# Swapping interface residues on a minibinder against a bacterial phosphoesterase

The starting design is a 63-residue helical minibinder that lays its first two helices across a hydrophobic patch on a bacterial phosphoesterase. All structures and binding effects described here are computed, not measured.

Target sequence: MKIGIISDSHENMPAIAVAVKIFNNEKVKRVFHAGDIISPITHTEFKKLKCPLTAVFGNNDGEREYLKEKFKGLAEFYDFYSGECGGRRIFMVHVPDFVEEIAGRGNYDIVIYGHTHITDIRKSGATLIINPGECGSWLLGKKSVVILETKDLSYKLIDL

Starting binder: SMSPERRNRRVALAHRPVVAFLEAGPNATDRDRDFMGLLWEILDDEERRRVGALAARWLEENR

Folding the sequences together gives this model.
């Protein structure tokens, strides 16, 4: 099963549109968003996804109830995500504060985080830690997303 | 020996899923219980006390 991983998209509508097109073209079955969606207006691009969106709230997601309402039917929002997808145990949180401790315990196959705007893809034991970098970089900043295959945990980091 | 700022941030982050777990009550799944156990183990004693105080206040208000 292919999944998409995106974070810190903020209000960069053109970058979100490119990411959505990539995820749809790759035929991903779910997209995980590690937070800082920020504005309900981004729904106009995220609604073009052909699969569900699972998100956590970031520290800049101020209109949380409005985000939930706007994204109803498209996305589910969590403070922390803990679940399974494609036979893999997934933990997702926006900030790095719990990542090392959670990954080090070996309860998850994949730990996803955001916030730092910096890509970070590494192993802690058998657990794959992923920060996809930011989607929402303005100007000359690097923008990226991740496509991950759950069968073997192979991945592609894709520049936007 | 965590910084006070980092500890404050962790308590704030943990408060919401603890309340959600309490609201689920008998509807909580085994996965919810496992995650709550994991979360509790990674908090230090001060963080547990502070999150526990928030939970106790919630229980009192929703009695």
């Amino acid at each position: 099963m292919k999944i998409g991983i995106i974070s810190d998209s903020h209000e960069n509508m053109p970058a979100i549109a490119v990411a959505v097109k990539i995820f749809n073209n790759e035929k991903v079955k779910r997209v995980f968003h590690a937070g800082d969606i920020i504005s309900p207006i981004t729904h106009t691009e995220f609604k073009k996804l052909k699969c569900p969106l699972t998100a956590v709230f970031g520290n800049n997601d101020g209109e949380r109830e409005y985000l939930k309402e706007k994204f109803k039917g498209l996305a589910e929002f969590y403070d922390f995500y803990s679940g399974e997808c494609g036979g893999r145990r997934i933990f997702m949180v926006h900030v790095p504060d719990f990542v090392e401790e959670i990954a080090g315990r070996g309860n998850y196959d994949i730990v996803i985080y955001g916030h730092t705007h910096i890509t970070d893809i590494r192993k802690s034991g058998a657990t794959l830690i992923i920060n996809p970098g930011e989607c929402g970089s303005w100007l000359l900043g690097k923008k990226s997303v991740v496509i991950l295959e759950t069968k073997d945990l192979s991945y592609k980091l894709i520049d936007l | 020996s965590m910084s006070p700022e980092r500890r404050n941030r962790r308590v704030a982050l943990a408060h919401r899923p603890v309340v959600a777990f309490l609201e689920a009550g008998p509807n909580a799944t085994d996965r919810d219980r496992d995650f709550m156990g994991l979360l509790w183990e990674i908090l230090d004693d001060e963080e547990r006390r502070r999150v526990g105080a928030l939970a106790a206040r919630w229980l009192e208000e929703n009695r």

The patch centers on target F80 and F98, with F91 and I102 alongside. The binder covers it with L13 and P17 from helix 1, F35, L38, L39 and I42 from helix 2, and L43 from the following loop. Salt bridges line the rim: binder R6 and R9 pair with target D97, R10 with E101, R16 with D79, and E41 with R105.

Each step modifies the running best, initially this design, and swaps carry forward only when the variant improves on it.

## Step 1: R31K and L43F

Binder R31 grazes target S82, G83 and E84, while L43 rests against F98. The variant's affinity is estimated to be lower than that of the running best, and it has no reliable pose. Phenylalanine may crowd F98, but either swap could be responsible.

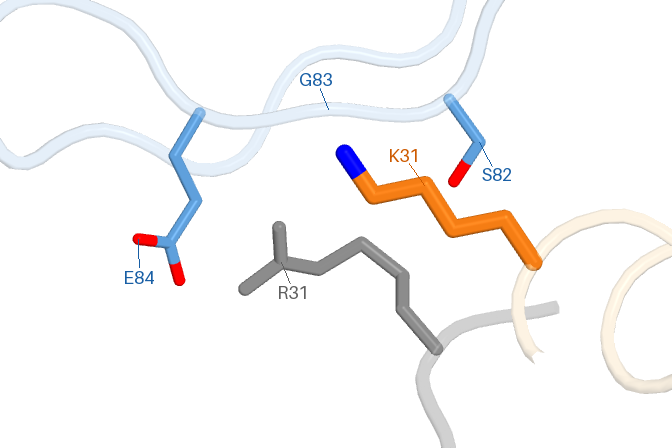
R31K near target S82, G83 and E84, with the old side chain gray, the new one orange and target residues blue. Here and below, any dashes link polar atoms that lie close in one sampled model; only those that persist from model to model count as bonds in the text.

## Step 2: L13I and D45E

Binder L13 touches target F80 and F98, while D45, in helix 3, makes no lasting contact. The binder bearing both swaps is predicted to stick better, and becomes the running best.

I13 keeps both aromatic neighbors and adds target V95 and D97, although binder R6 loses its hydrogen bond to the D97 backbone. E45 stays off the interface, so a better fit of isoleucine's branched shape is the likelier explanation.

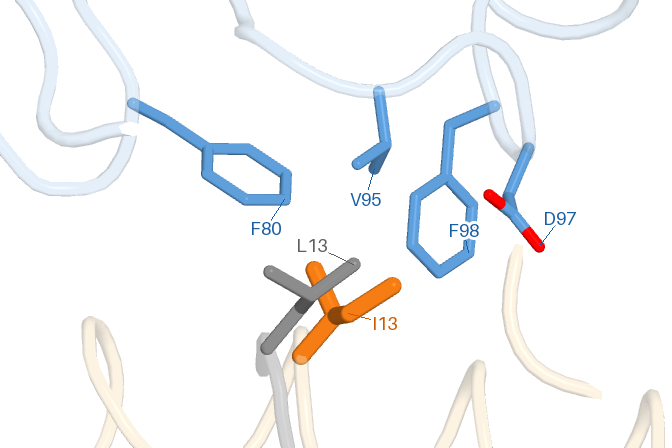
L13I among target F80, V95, D97 and F98.

## Step 3: P17N and R31K

Binder P17 lies against target F80, and R31 against G83. Once the swaps are introduced, the design is expected to bind far more weakly, and its placement becomes uncertain. Asparagine's polar amide may be a poor cover for the F80 ring, though R31K could contribute.

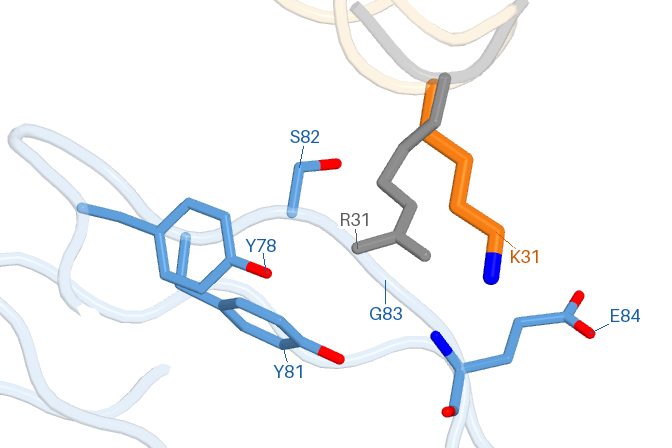
R31K laid onto the earlier design's pose, near target Y78, Y81, S82, G83 and E84.

## Step 4: P17R and I42L

Binder P17 contacts target F80, and I42 nestles among F98, E101, I102 and R105. With these swaps in place, predicted binding falls, and no dependable pose emerges. Arginine may bring charge into a greasy spot, while leucine may fit differently from isoleucine despite being the same size.

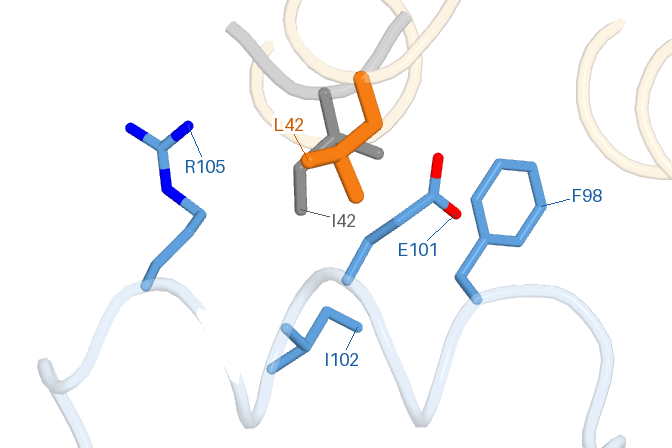
I42L beside target F98, E101, I102 and R105.

## Step 5: R9V and R16K

Binder R9 forms a salt bridge with target D97, while R16 leans on D79, close to the like-charged R64. In silico, affinity declines steeply relative to the running best, and the binding geometry is unresolved. Valine cannot pair with D97, and the shorter lysine may reach D79 less well.

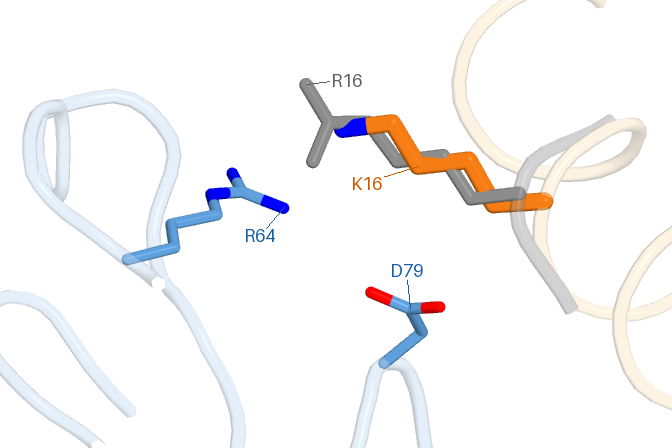
R16K with target R64 and D79.

## Step 6: R10K and L43F

Binder R10 and L43 both touch target F98, and R10 also pairs with E101. With the running best as the baseline, the swaps greatly lower computed affinity, leaving no trustworthy pose. Lysine keeps the charge but lacks arginine's flat guanidinium group, and altering two neighbors of F98 may upset the packing there.

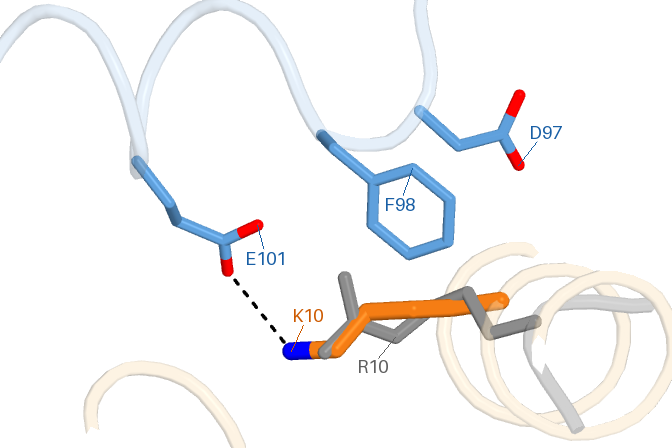
R10K near target D97, F98 and E101.

## Step 7: I13K and L39M

Binder I13 sits among target F80, V95, D97 and F98, while L39 currently has no stable contact. Affinity is estimated to be far lower than that of the running best, and the variant cannot be placed with confidence. Burying lysine's charge in a mostly nonpolar site is the likely cost, even with D97 nearby.

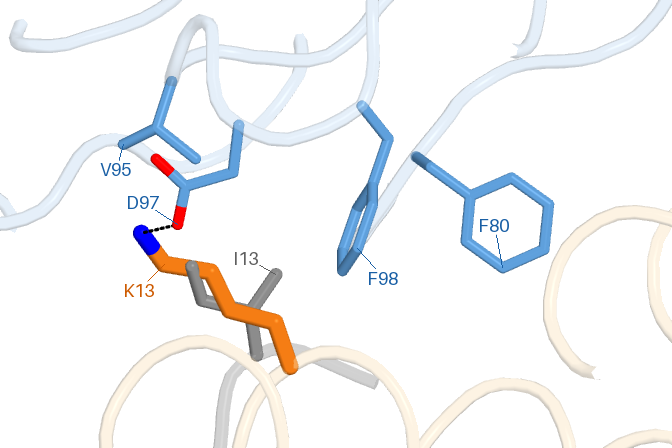
I13K among target F80, V95, D97 and F98.

## Step 8: R31N and E41D

Binder R31 touches target G83, and E41 lies along R105 in a salt bridge. The binder bearing these shorter side chains is predicted to stick better than the running best, so both carry forward.

N31 now meets target S82, and D41 keeps the salt bridge. Binder M36 gains contact with F80 and L39 with F98, while I13 loses F80, F35 loses S82 and I42 loses R105. This suggests that helix 2 settles differently, an effect that cannot be assigned to either swap alone.

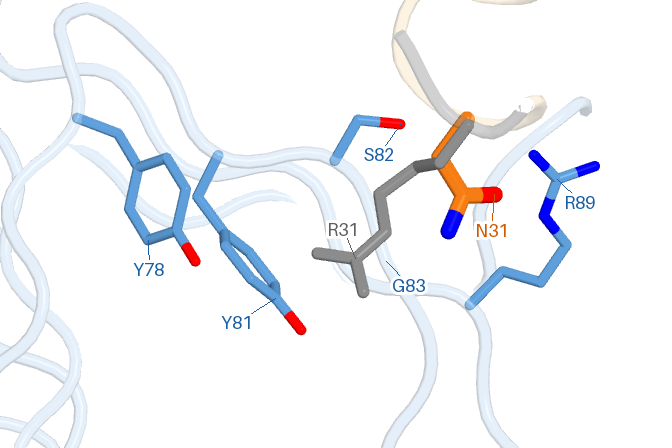
R31N with target Y78, Y81, S82, G83 and R89.

## Step 9: I13W and L43V

Binder I13 contacts target V95, D97 and F98, and L43 also rests on F98. Once the swaps are introduced, the design becomes a weaker binder in the model.

W13 reaches F80, V93, V95 and F98, and binder R6 and R10 gain hydrogen bonds to the D97 backbone, but V43 only brushes F98. Thinner coverage of that ring, or the strain of accommodating tryptophan, may outweigh the additions.

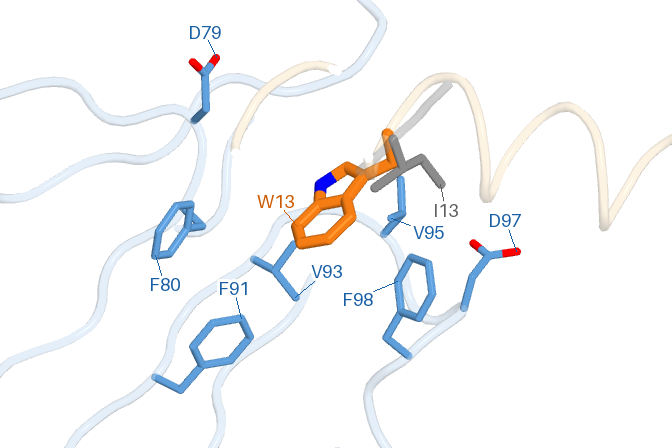
I13W with target residues including F80, V93, V95, D97 and F98.

## Step 10: R10N and F35L

Binder R10 touches target F98 and pairs with E101, while F35 spans F80, F91 and I102. With both swaps in place, computed binding falls.

N10 keeps F98 but loses the salt bridge, and L35 no longer reaches I102. Binder M36 leaves F80, while N31 trades S82 for Y78 and a hydrogen bond to the F80 backbone. The missing charge pair and the smaller hydrophobic side chain are both plausible costs.

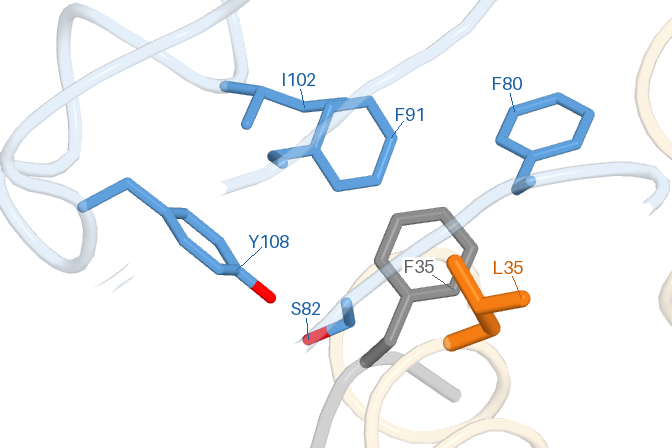
F35L among target F80, S82, F91, I102 and Y108.

## Step 11: N31T and L39W

Binder N31 sits against target S82, and L39 against F98. In silico, affinity declines sharply relative to the running best, with no convincing bound arrangement. Tryptophan may be too large for this central position, and threonine's branching may not suit the helix.

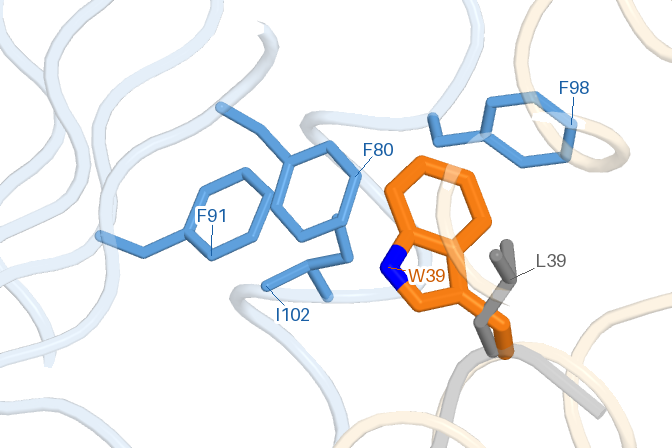
L39W near target F80, F91, F98 and I102.

## Step 12: P17Y and D32E

Binder P17 touches only target F80, and D32 has no persistent partner. Against the running best, these swaps raise predicted affinity by a large margin, and both are kept.

Y17 spreads over target D79, F80 and V93, and the longer E32 reaches F80. Binder R16 gains a hydrogen bond to the target F57 backbone, A20 meets D79, and the N31 backbone bonds to S82, though L38 loses I102. Enclosing F80 more fully from both helices probably helps, and removing proline may also relax helix 1.

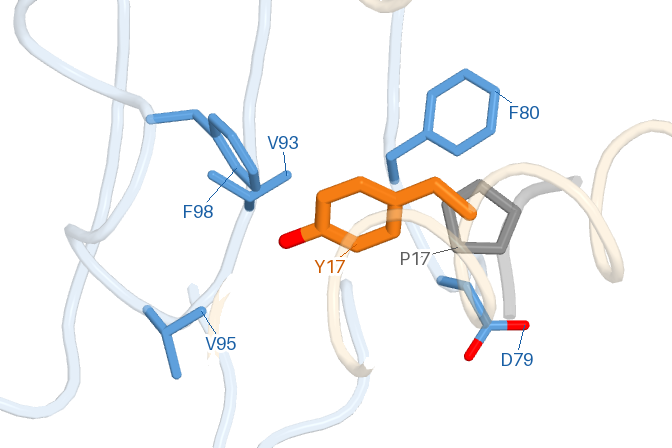
P17Y with target D79, F80, V93, V95 and F98.

## Step 13: R9H and R10V

Binder R9 and R10 form salt bridges with target D97 and E101, respectively. The variant's affinity is estimated to be lower than that of the running best.

H9 hydrogen-bonds to D97 and V10 touches F98, but both salt bridges are gone. New contacts from binder A20 to F80 and L38 to I102 apparently cannot make up for the lost positive charge along this acidic edge.

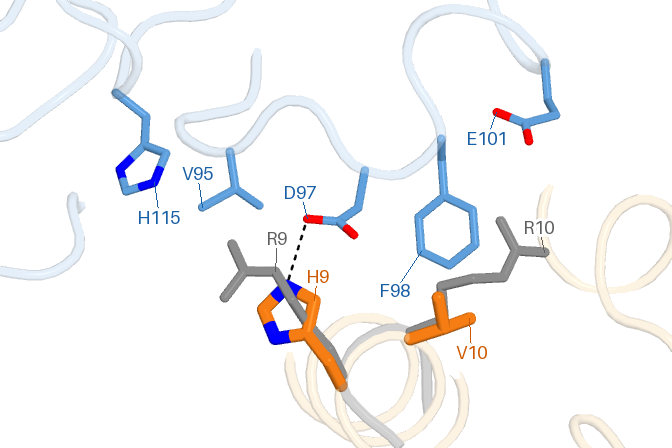
R9H and R10V near target V95, D97, F98, E101 and H115.

## Step 14: R10M and E32I

Binder R10 contacts target F98 and E101, and E32 lies against F80. The binder bearing these swaps is expected to stick far worse than the running best.

M10 and I32 keep their aromatic neighbors, but the E101 salt bridge disappears. Binder R16 and Y17 both lose packing against D79, and R16 loses its bond to F57. The greasier side chains seem to preserve local packing while loosening the hold of helix 1.

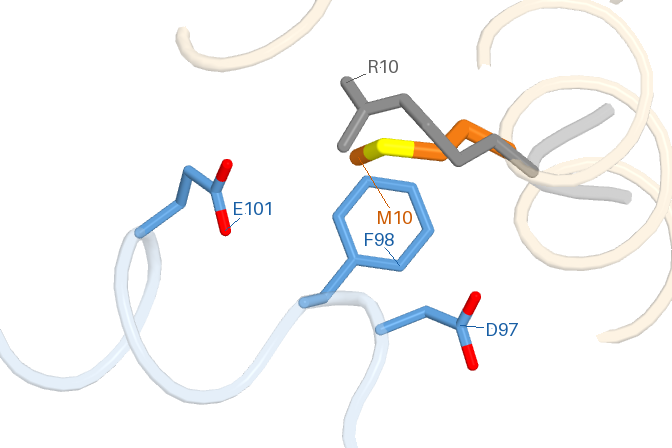
R10M beside target D97, F98 and E101.

## Step 15: L38F and L43F

Binder L38 leans on target R105, and L43 on F98. Once both phenylalanines are introduced, the design is predicted to become a much weaker binder.

F38 reaches N107 and Y108 as well as R105, F43 stays on F98, and binder I42 loses I102. The contacts hardly explain so large a drop, though the bigger rings may prop helix 2 away from the patch.

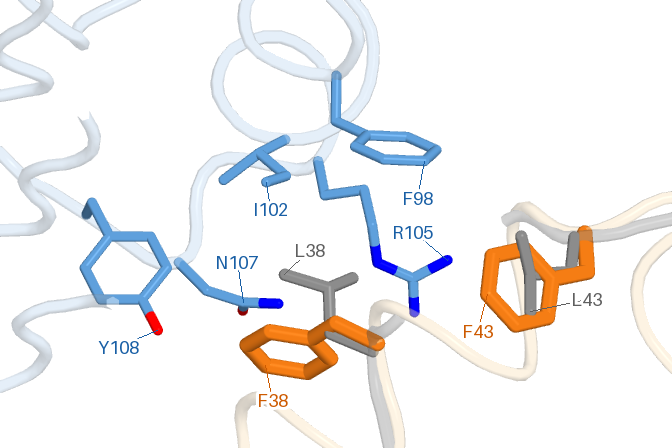
L38F and L43F with target F98, I102, R105, N107 and Y108.

## Step 16: E32I and I42R

Binder E32 touches target F80, while I42 fits against F98, E101 and I102. With these swaps in place, modelled binding falls steeply and the pose becomes unreliable. Arginine could in principle pair with E101, but it probably sacrifices hydrophobic packing and brings positive charge near target R105. E32I may add to the loss.

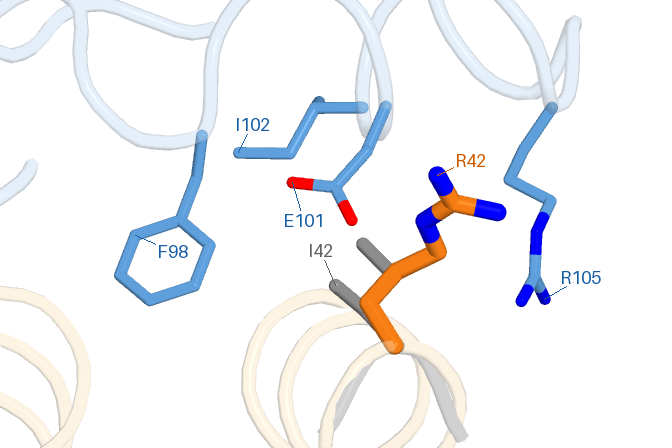
I42R laid onto the earlier design's pose, near target F98, E101, I102 and R105.

## Step 17: Y17V and L38W

Binder Y17 covers target D79, F80 and V93, and L38 contacts R105. In silico, affinity drops far below that of the running best, and no clear pose is found. Valine probably cannot span the surface that tyrosine covers, and tryptophan may be too bulky beside R105.

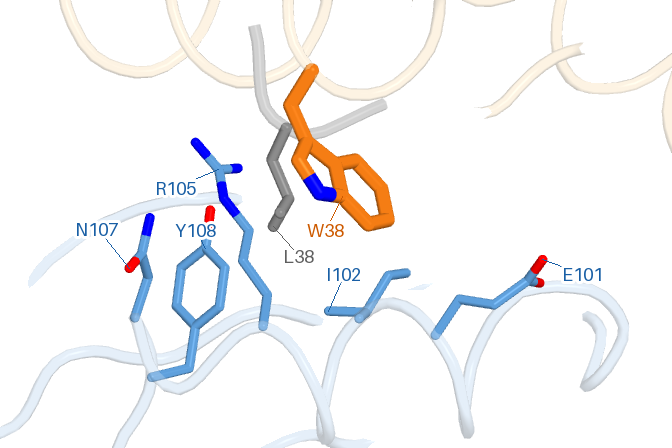
L38W near target E101, I102, R105, N107 and Y108.

## The final design and what this target wants

The best design overall comes from step 12. It carries L13I, P17Y, R31N, D32E, E41D and D45E, has a confidently modelled interface, and is predicted to bind far better than the start.

Final binder: SMSPERRNRRVAIAHRYVVAFLEAGPNATDNERDFMGLLWDILDEEERRRVGALAARWLEENR

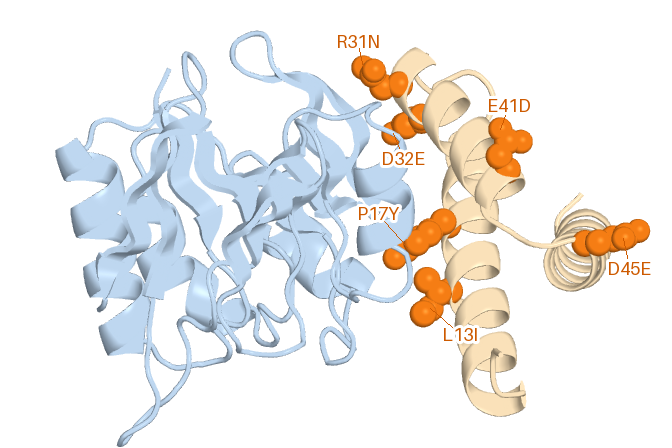
The final complex, with the target pale blue, the binder pale orange and side chains that differ from the start as orange spheres.

Because the swaps come in pairs, preferences at single positions are inferences. The predictions favor a closely fitted cover over target F80 and F98. Around F80, that means aromatic rings at binder positions 17 and 35, supported by M36 and the long side chain of E32. Around F98, it means medium-sized aliphatic residues: I13, L39, I42 and L43, with a small A14 alongside.

At the rim, the predictions favor arginines at binder positions 9, 10 and 16, facing target D97, E101 and D79. Asparagine at 31 suits the strand at target S82, and leucine at 38 suits R105. Binder D41 pairs with R105 when first introduced, but that bridge is not among the final design's contacts.

The predictions argue against removing those arginines, putting positive charge at 13, 17 or 42, shrinking the rings at 17 or 35, or placing aromatics at 13, 38, 39 or 43. A larger side chain can touch more of this target while the design loses predicted affinity, so added bulk looks worthwhile only where the surrounding packing and salt bridges survive it.